A binder for the thiol reductase thioredoxin from Flavobacteriales faced a mixed chemical problem: it had to cover exposed hydrophobic side chains while accommodating the charges and backbone groups around them, which are costly to strip of water.

The target sequence was: MCLGKYYITTCEIKTLCEIFGKKYDMEKVMNVTSENFNEVVLNSKVPVMVGFYDKFSAPCKILAPKMEILAEEFNEIITVTKIDVEFNQNIVIDYFVKNTPAILIFKNGVVFERIIGMSSISEYKLMINRALED

The starting design, a 94-residue minibinder, was: PLELDGDIRRYDSSDDAFDALRDMMEAEGEDLDDLEAVREALDENPEDYDDDGTTYFAQRYRVAGEPDWRYVLMGFDEDDNLVFLYDRRARPAQ

In silico complex, binder last:
């Protein structure tokens, strides 16, 4: 069963946002799970930002738009992903994520930096730029 | 482009938005079980969203040139960021 699946397309969301006089910054962030984490995150040739979230948490809902902005701005430079902690507890435990939201950046298959809790988009951009140095 | 069914209405509470969407779906004979289950889940986790300052839209619509109607409920925070999304397609015509 595809839990959390929406039938609405990205094009429809964008159009409805425009009609309602609202901005659209969703759905650039890739969903990852325990099944694809190794391929998408650990074996990536670019840095990977991983947002650990709980779907119904208000702080995580506030983080989601920030991650979409980052995914758009750094498109094809890094991979921005999110992982639902409720359904992927093995990854949560393996990386010691005790509280959500949490952001980890992986570089060459290892954790390069982490931020626990919410932070500003400027702070996340600095985090990304540090990962891109070298 | 999209074809909207009716005028755009904004709601300042989730309860009003859910009521509006339910009324739209009920008028068309849609099964309400999924909508009611989502609403109950939010009621059981009230700390997971903040109605104060959140604006909602509930709309029946379709993609121009496509026959199937669709339903959406979207919530936006004070900065106009999308913070809540529910969607449903109308059941197939008999």

All structures, and whether each change helped or hurt binding, came from computation and were never checked experimentally. Initially, the binder's sheet covered target L16, I19 and F20, flanked by salt bridges to target E12 and K22. Each candidate was compared with the parent sequence, the best design up to that point, and only improvements were inherited.

The first candidate combined I8W and D87M. Binder I8 had rested against target I19 and F20, while binder D87 hydrogen-bonded to the backbone of the target's own I8. Predicted affinity fell, and no reliable binding arrangement emerged. Tryptophan may have been too bulky, and methionine could not replace the hydrogen bond.

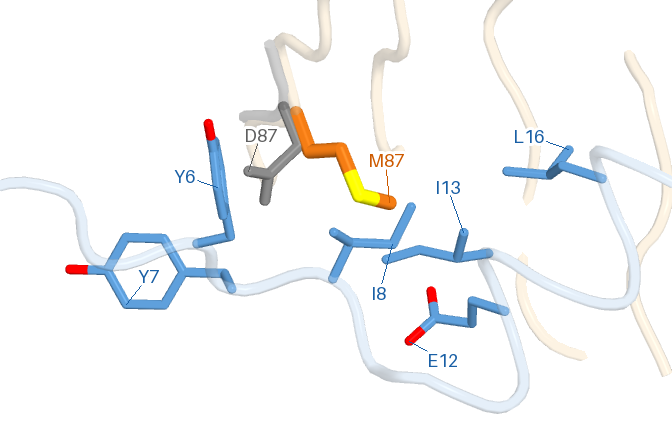
D87M near target Y7 and I8, with the old side chain gray, the new one orange and target residues blue. These views use one predicted model apiece and draw its polar contacts as dashes; a bond that most other predictions lack is treated as absent in the text.

A37E and A41V altered two alanines in the binder's second helix, neither in steady contact with the target. The pair was computed to be favorable and entered the parent sequence. Binder E37 now met target P59, and V41 lay against target I62 and M118. The larger side chains probably extended the buried surface, although their contributions were not separated.

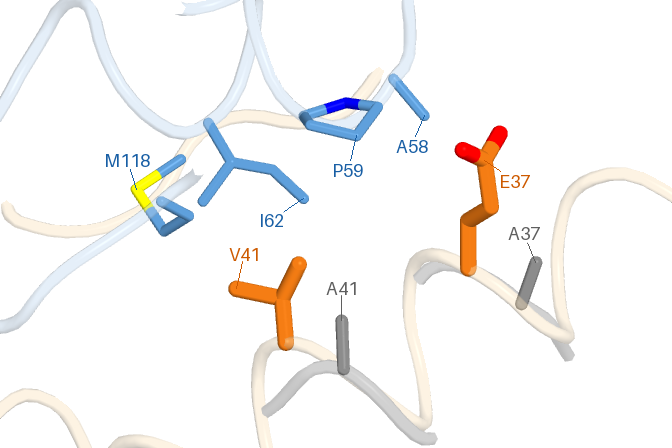
A37E and A41V beside target P59, I62 and M118.

Y49D replaced a third-helix tyrosine hydrogen-bonded to target K66, and the accompanying L82Y replaced a loop leucine touching target M26 and P65. Predicted affinity fell sharply. The binder could not be placed with confidence, so lost aromatic packing and crowding in the loop both remained possible causes.

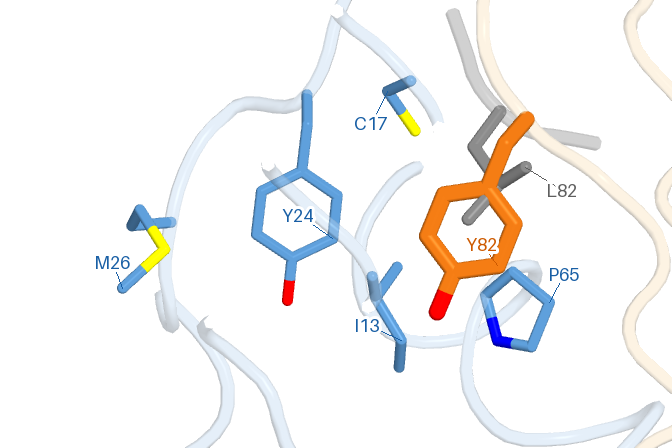
L82Y near target Y24, M26 and P65.

L82W changed that leucine alone, again opposite target M26 and P65. It was computed to be strongly unfavorable, leaving no dependable model of the complex. Together with the tyrosine result, this suggested a space suited to leucine but not to large rings.

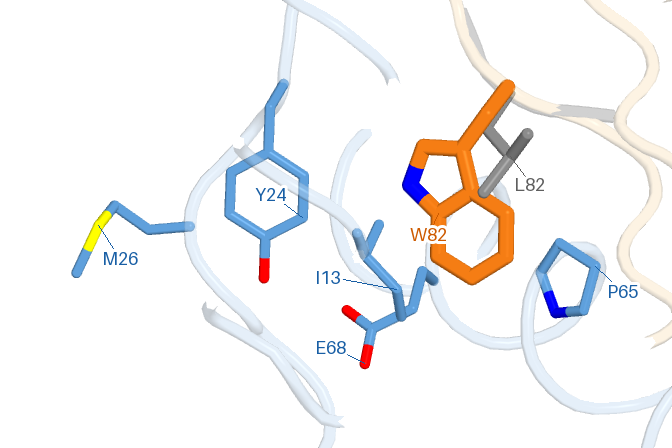
L82W near target M26, P65 and E68.

In the third helix, E47D shortened a side chain that hydrogen-bonded to target S120. Predicted affinity was essentially unchanged, and glutamate was kept. Aspartate made no steady contact, which implied that the bond contributed little.

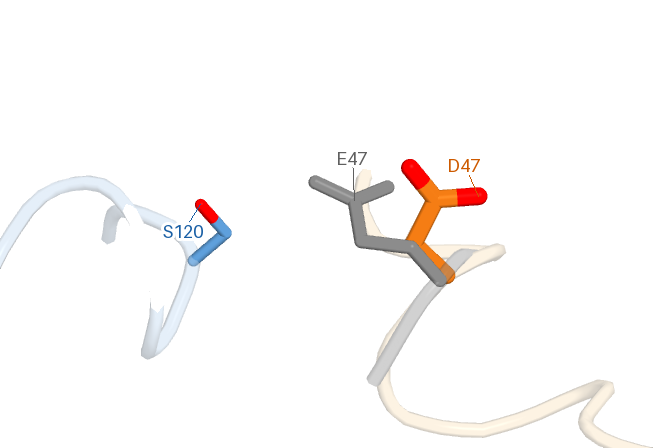
E47D beside target S120.

The next candidate carried two loop changes, N45W and N81D. Binder N45 had hydrogen-bonded to the backbone of target S120, whereas N81 only grazed target K23 and D25. A large fall in predicted affinity followed, with the binding geometry unresolved. Either lost amide, or the added bulk or charge, could have been responsible.

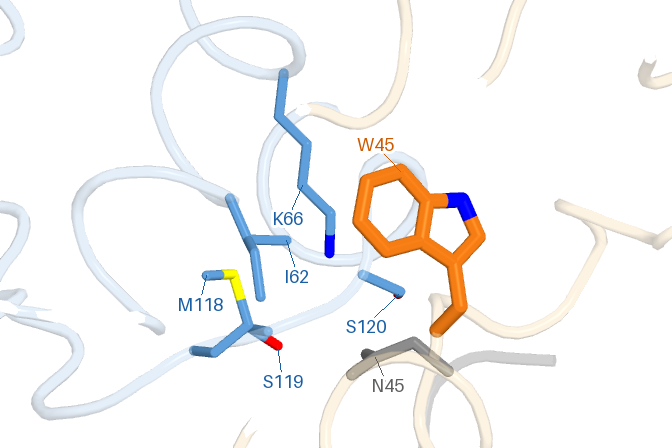
N45W near target K66, M118 and S120.

R89S and A90I lay in the binder's C-terminal loop, where arginine had bonded to the backbone of target G4 and alanine lacked a steady partner. Predicted affinity rose, and both were retained. Binder S89 sat against target Y7 and F56 and hydrogen-bonded to target K61, while I90 engaged target Y6 through packing and a backbone-to-backbone hydrogen bond. Binder R91 also gained a salt bridge to target D54, suggesting that the whole loop had settled more closely.

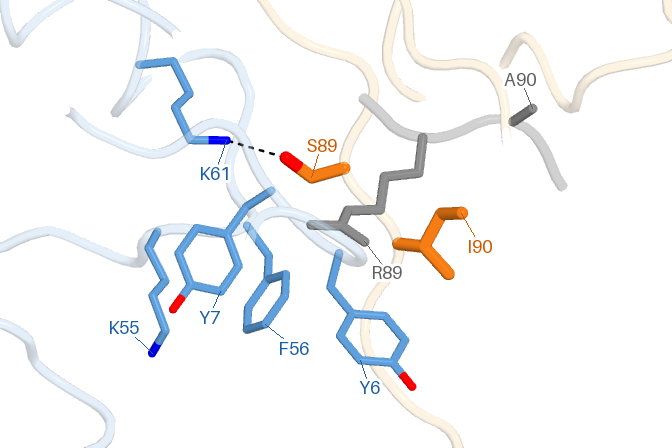
R89S and A90I among target Y6, Y7, F56 and K61.

N45D was then paired with D87I. Binder N45 now merely brushed target K66 and M118 to S120, while D87, on the fourth strand, held the target I8 backbone and formed a salt bridge with target K61. The combination was computed to be very unfavorable and gave no trustworthy pose. Isoleucine could supply neither polar interaction, a plausible but unisolated cause.

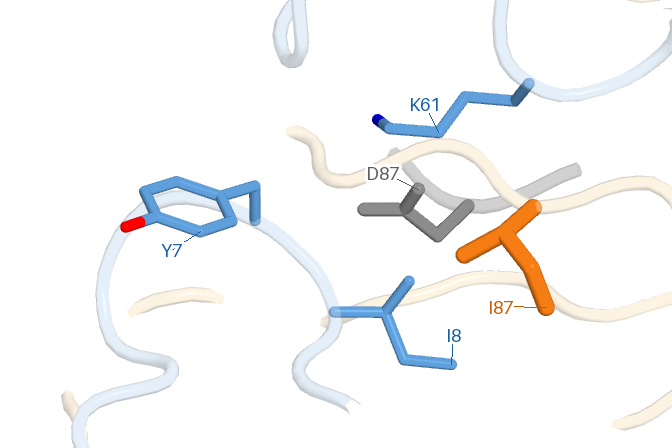
D87I near target Y7, I8 and K61.

On the same strand, L85H replaced a leucine that contacted target I13 and P65 and shared a backbone hydrogen bond with target I62. Predicted affinity fell steeply. Histidine kept only the I13 contact, and the bonds from binder Y61 to target E12 and from binder D87 to target I8 disappeared. A polar ring apparently fitted this nonpolar patch poorly.

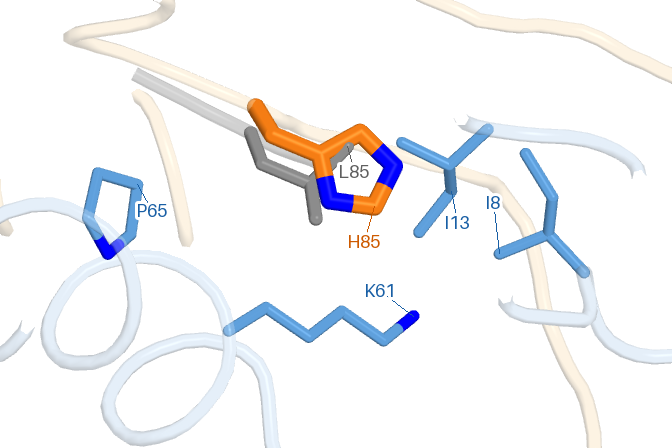
L85H near target I13 and P65.

Q59I and R91E changed a second-strand glutamine lying against target F20 and the arginine that engaged target D54 and F56. Together they were computed to be highly unfavorable. Binder I59 only skimmed target L16 and F20, and E91 had no steady contact. Repulsion from target D54 was a likely contributor.

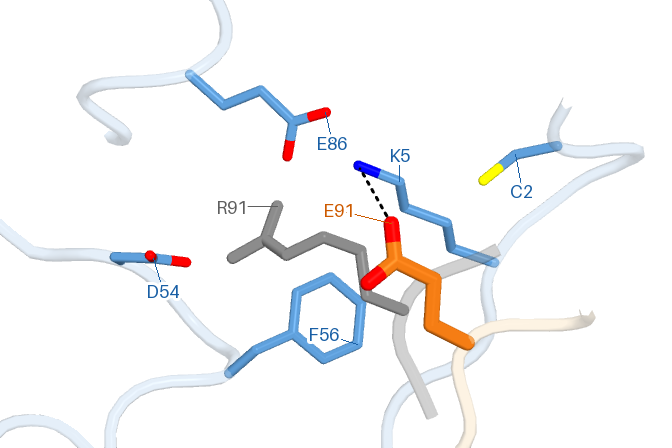
R91E near target D54 and F56.

Another candidate joined N45D, at the loosely engaged loop position, with D87T, at the aspartate linking target I8 and K61. Predicted affinity fell substantially. Although binder D45 gained a salt bridge to target K66, binder D48 lost its own to that lysine, and T87 touched target I8 without either polar bond. The new ion pair may simply have displaced an existing one.

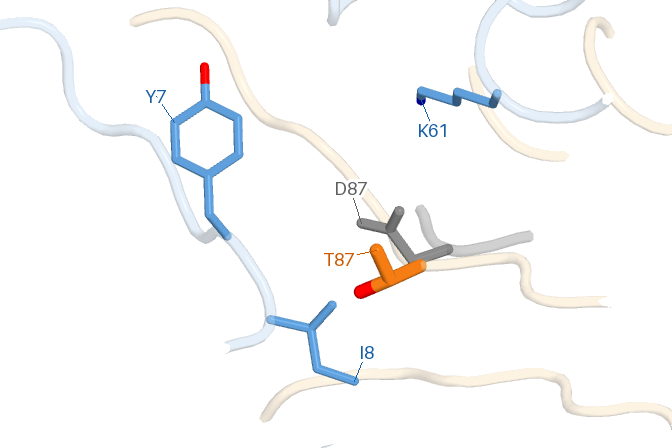
D87T beside target Y7, I8 and K61.

M74R and D79W affected a third-strand methionine covering target L16 and F20 and a loop aspartate whose backbone bonded to target K23. The computed effect was strongly unfavorable, and no convincing complex was obtained. Burying a charge against hydrophobic residues was probably costly, though the tryptophan could also have interfered.

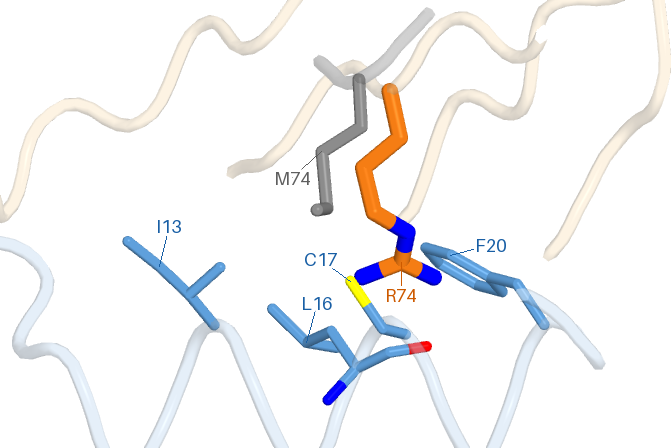
M74R near target L16, C17 and F20.

V41W and P92Y introduced aromatic rings where valine had contacted target P59, I62 and M118, and proline target Y6 and F56. Predicted affinity fell by a wide margin. Binder W41 no longer reached target P59, Y92 lost target F56, and binder E37, D48 and Y49 each lost packing. The extra bulk may have shifted the helices away.

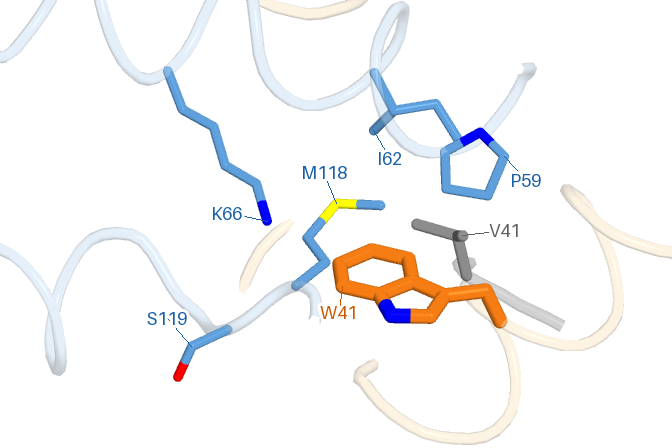
V41W beside target P59, I62 and M118.

Within the sheet, Q59L and V72A altered residues touching target F20 and L16, respectively. This candidate was computed to be far less favorable, and its placement was uncertain. Alanine may have left a gap over target L16, or the glutamine's amide may have mattered.

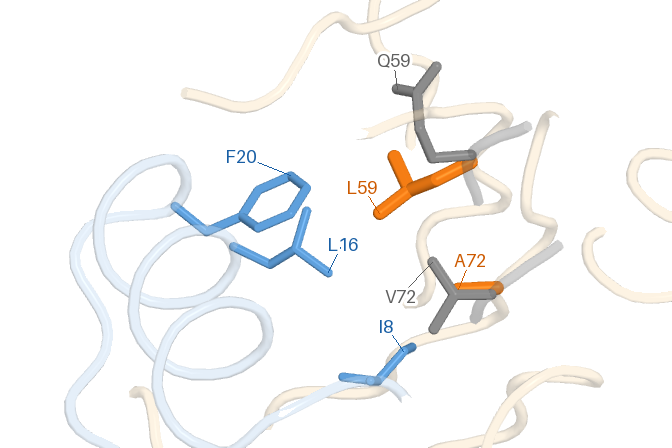
Q59L and V72A near target L16 and F20.

F84Y added a hydroxyl to a fourth-strand ring resting on target I62. Predicted affinity fell sharply. The tyrosine lost that contact and made only glancing contact with target P65, while binder D48 lost its bond to the target I121 backbone. The cost of burying a hydroxyl may have forced a rearrangement.

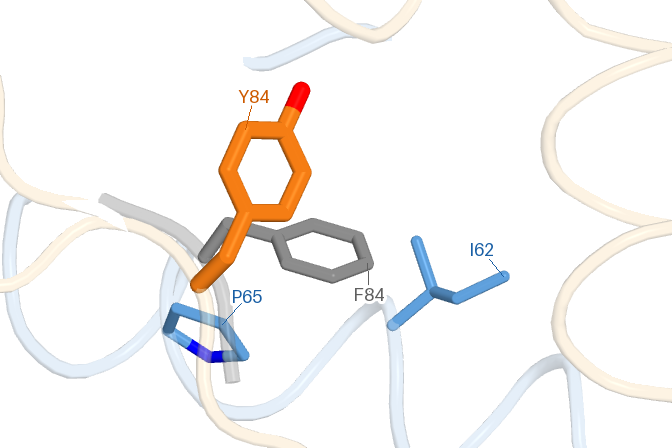
F84Y near target I62 and P65.

M74D, made alone, replaced the third-strand methionine lying over target L16 and F20. It was computed to be highly unfavorable, and the binder's position on the target could not be established. Since the candidate with arginine here had fared similarly, this hydrophobic surface probably disfavored a buried charge of either sign.

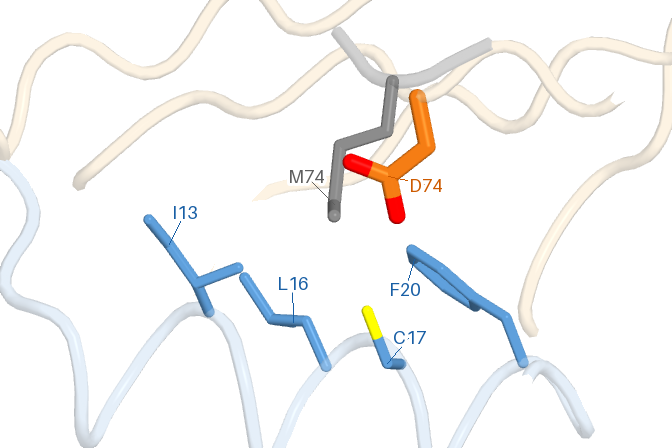
M74D near target L16, C17 and F20.

D80S replaced a loop aspartate that touched target K22 and K23 and formed a salt bridge with the former. Predicted affinity rose, and serine joined the parent sequence. It hydrogen-bonded to the target K23 backbone, while binder N45 and Y49 regained bonds to target S120 and K66, respectively. A well-placed backbone bond was perhaps worth more than an ion pair competing with water.

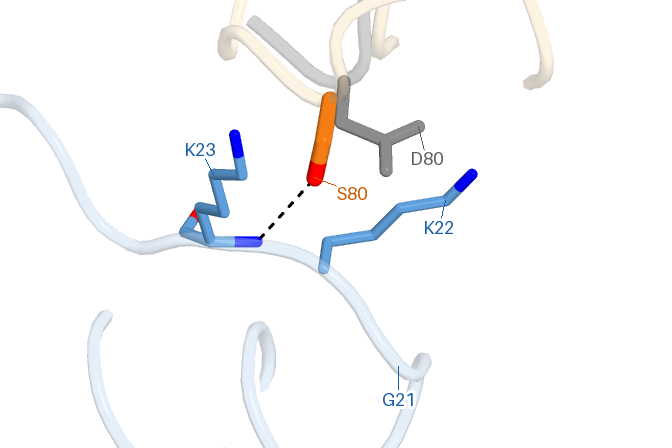
D80S beside target G21, K22 and K23.

N45D was also combined with S89R. Binder N45 had been bonded to the target S120 backbone, and S89 nestled against target Y7 and F56. The pair was computed to be strongly unfavorable. Binder D45 formed a salt bridge with target K66, but binder Y49 lost its bond to that lysine and R89 found no steady partner. Competition for the lysine and a poorly fitting arginine were both plausible explanations.

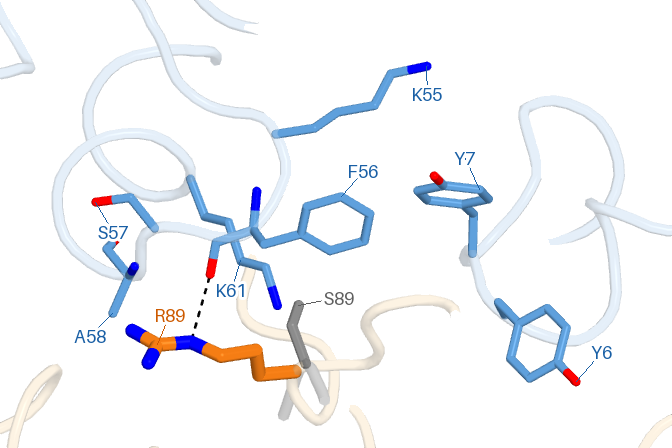
S89R near target Y7, F56 and K61.

The best design overall carried A37E, A41V, D80S, R89S and A90I. Its predicted affinity was far above that of the starting design, and its interface was modelled with confidence.

Its sequence was: PLELDGDIRRYDSSDDAFDALRDMMEAEGEDLDDLEEVREVLDENPEDYDDDGTTYFAQRYRVAGEPDWRYVLMGFDEDSNLVFLYDRSIRPAQ

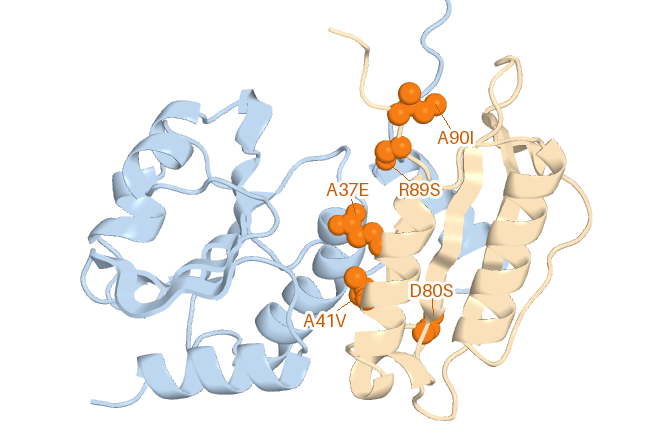
The whole final complex, with the target pale blue, the binder pale orange and the side chains that differ from the start as orange spheres.

Taken together, the predictions favored a nonpolar center with closely fitted side chains. Binder F57, V72, M74 and F76 covered the target helix around L16 and F20, while binder V41, L82, F84 and L85 extended that cover over target I13, M26, I62, P65 and M118. Modest aliphatic residues suited binder positions 41, 82 and 85, and an unsubstituted phenyl ring suited position 84.

Around this center, the models favored short polar groups able to reach the target backbone, as at binder N45, D48, S80 and D87. In the binder's C-terminal loop they favored serine at 89 together with isoleucine at 90 against the target's aromatic rings, and arginine at 91 facing target D54. Single changes argued against an acid at binder position 74, a large ring at 82 and added polarity at 84 or 85. Aspartate at 45, tryptophan at 41, loss of the carboxylate at 87 and charge reversal at 91 also appeared best avoided, although each was computed only alongside another change.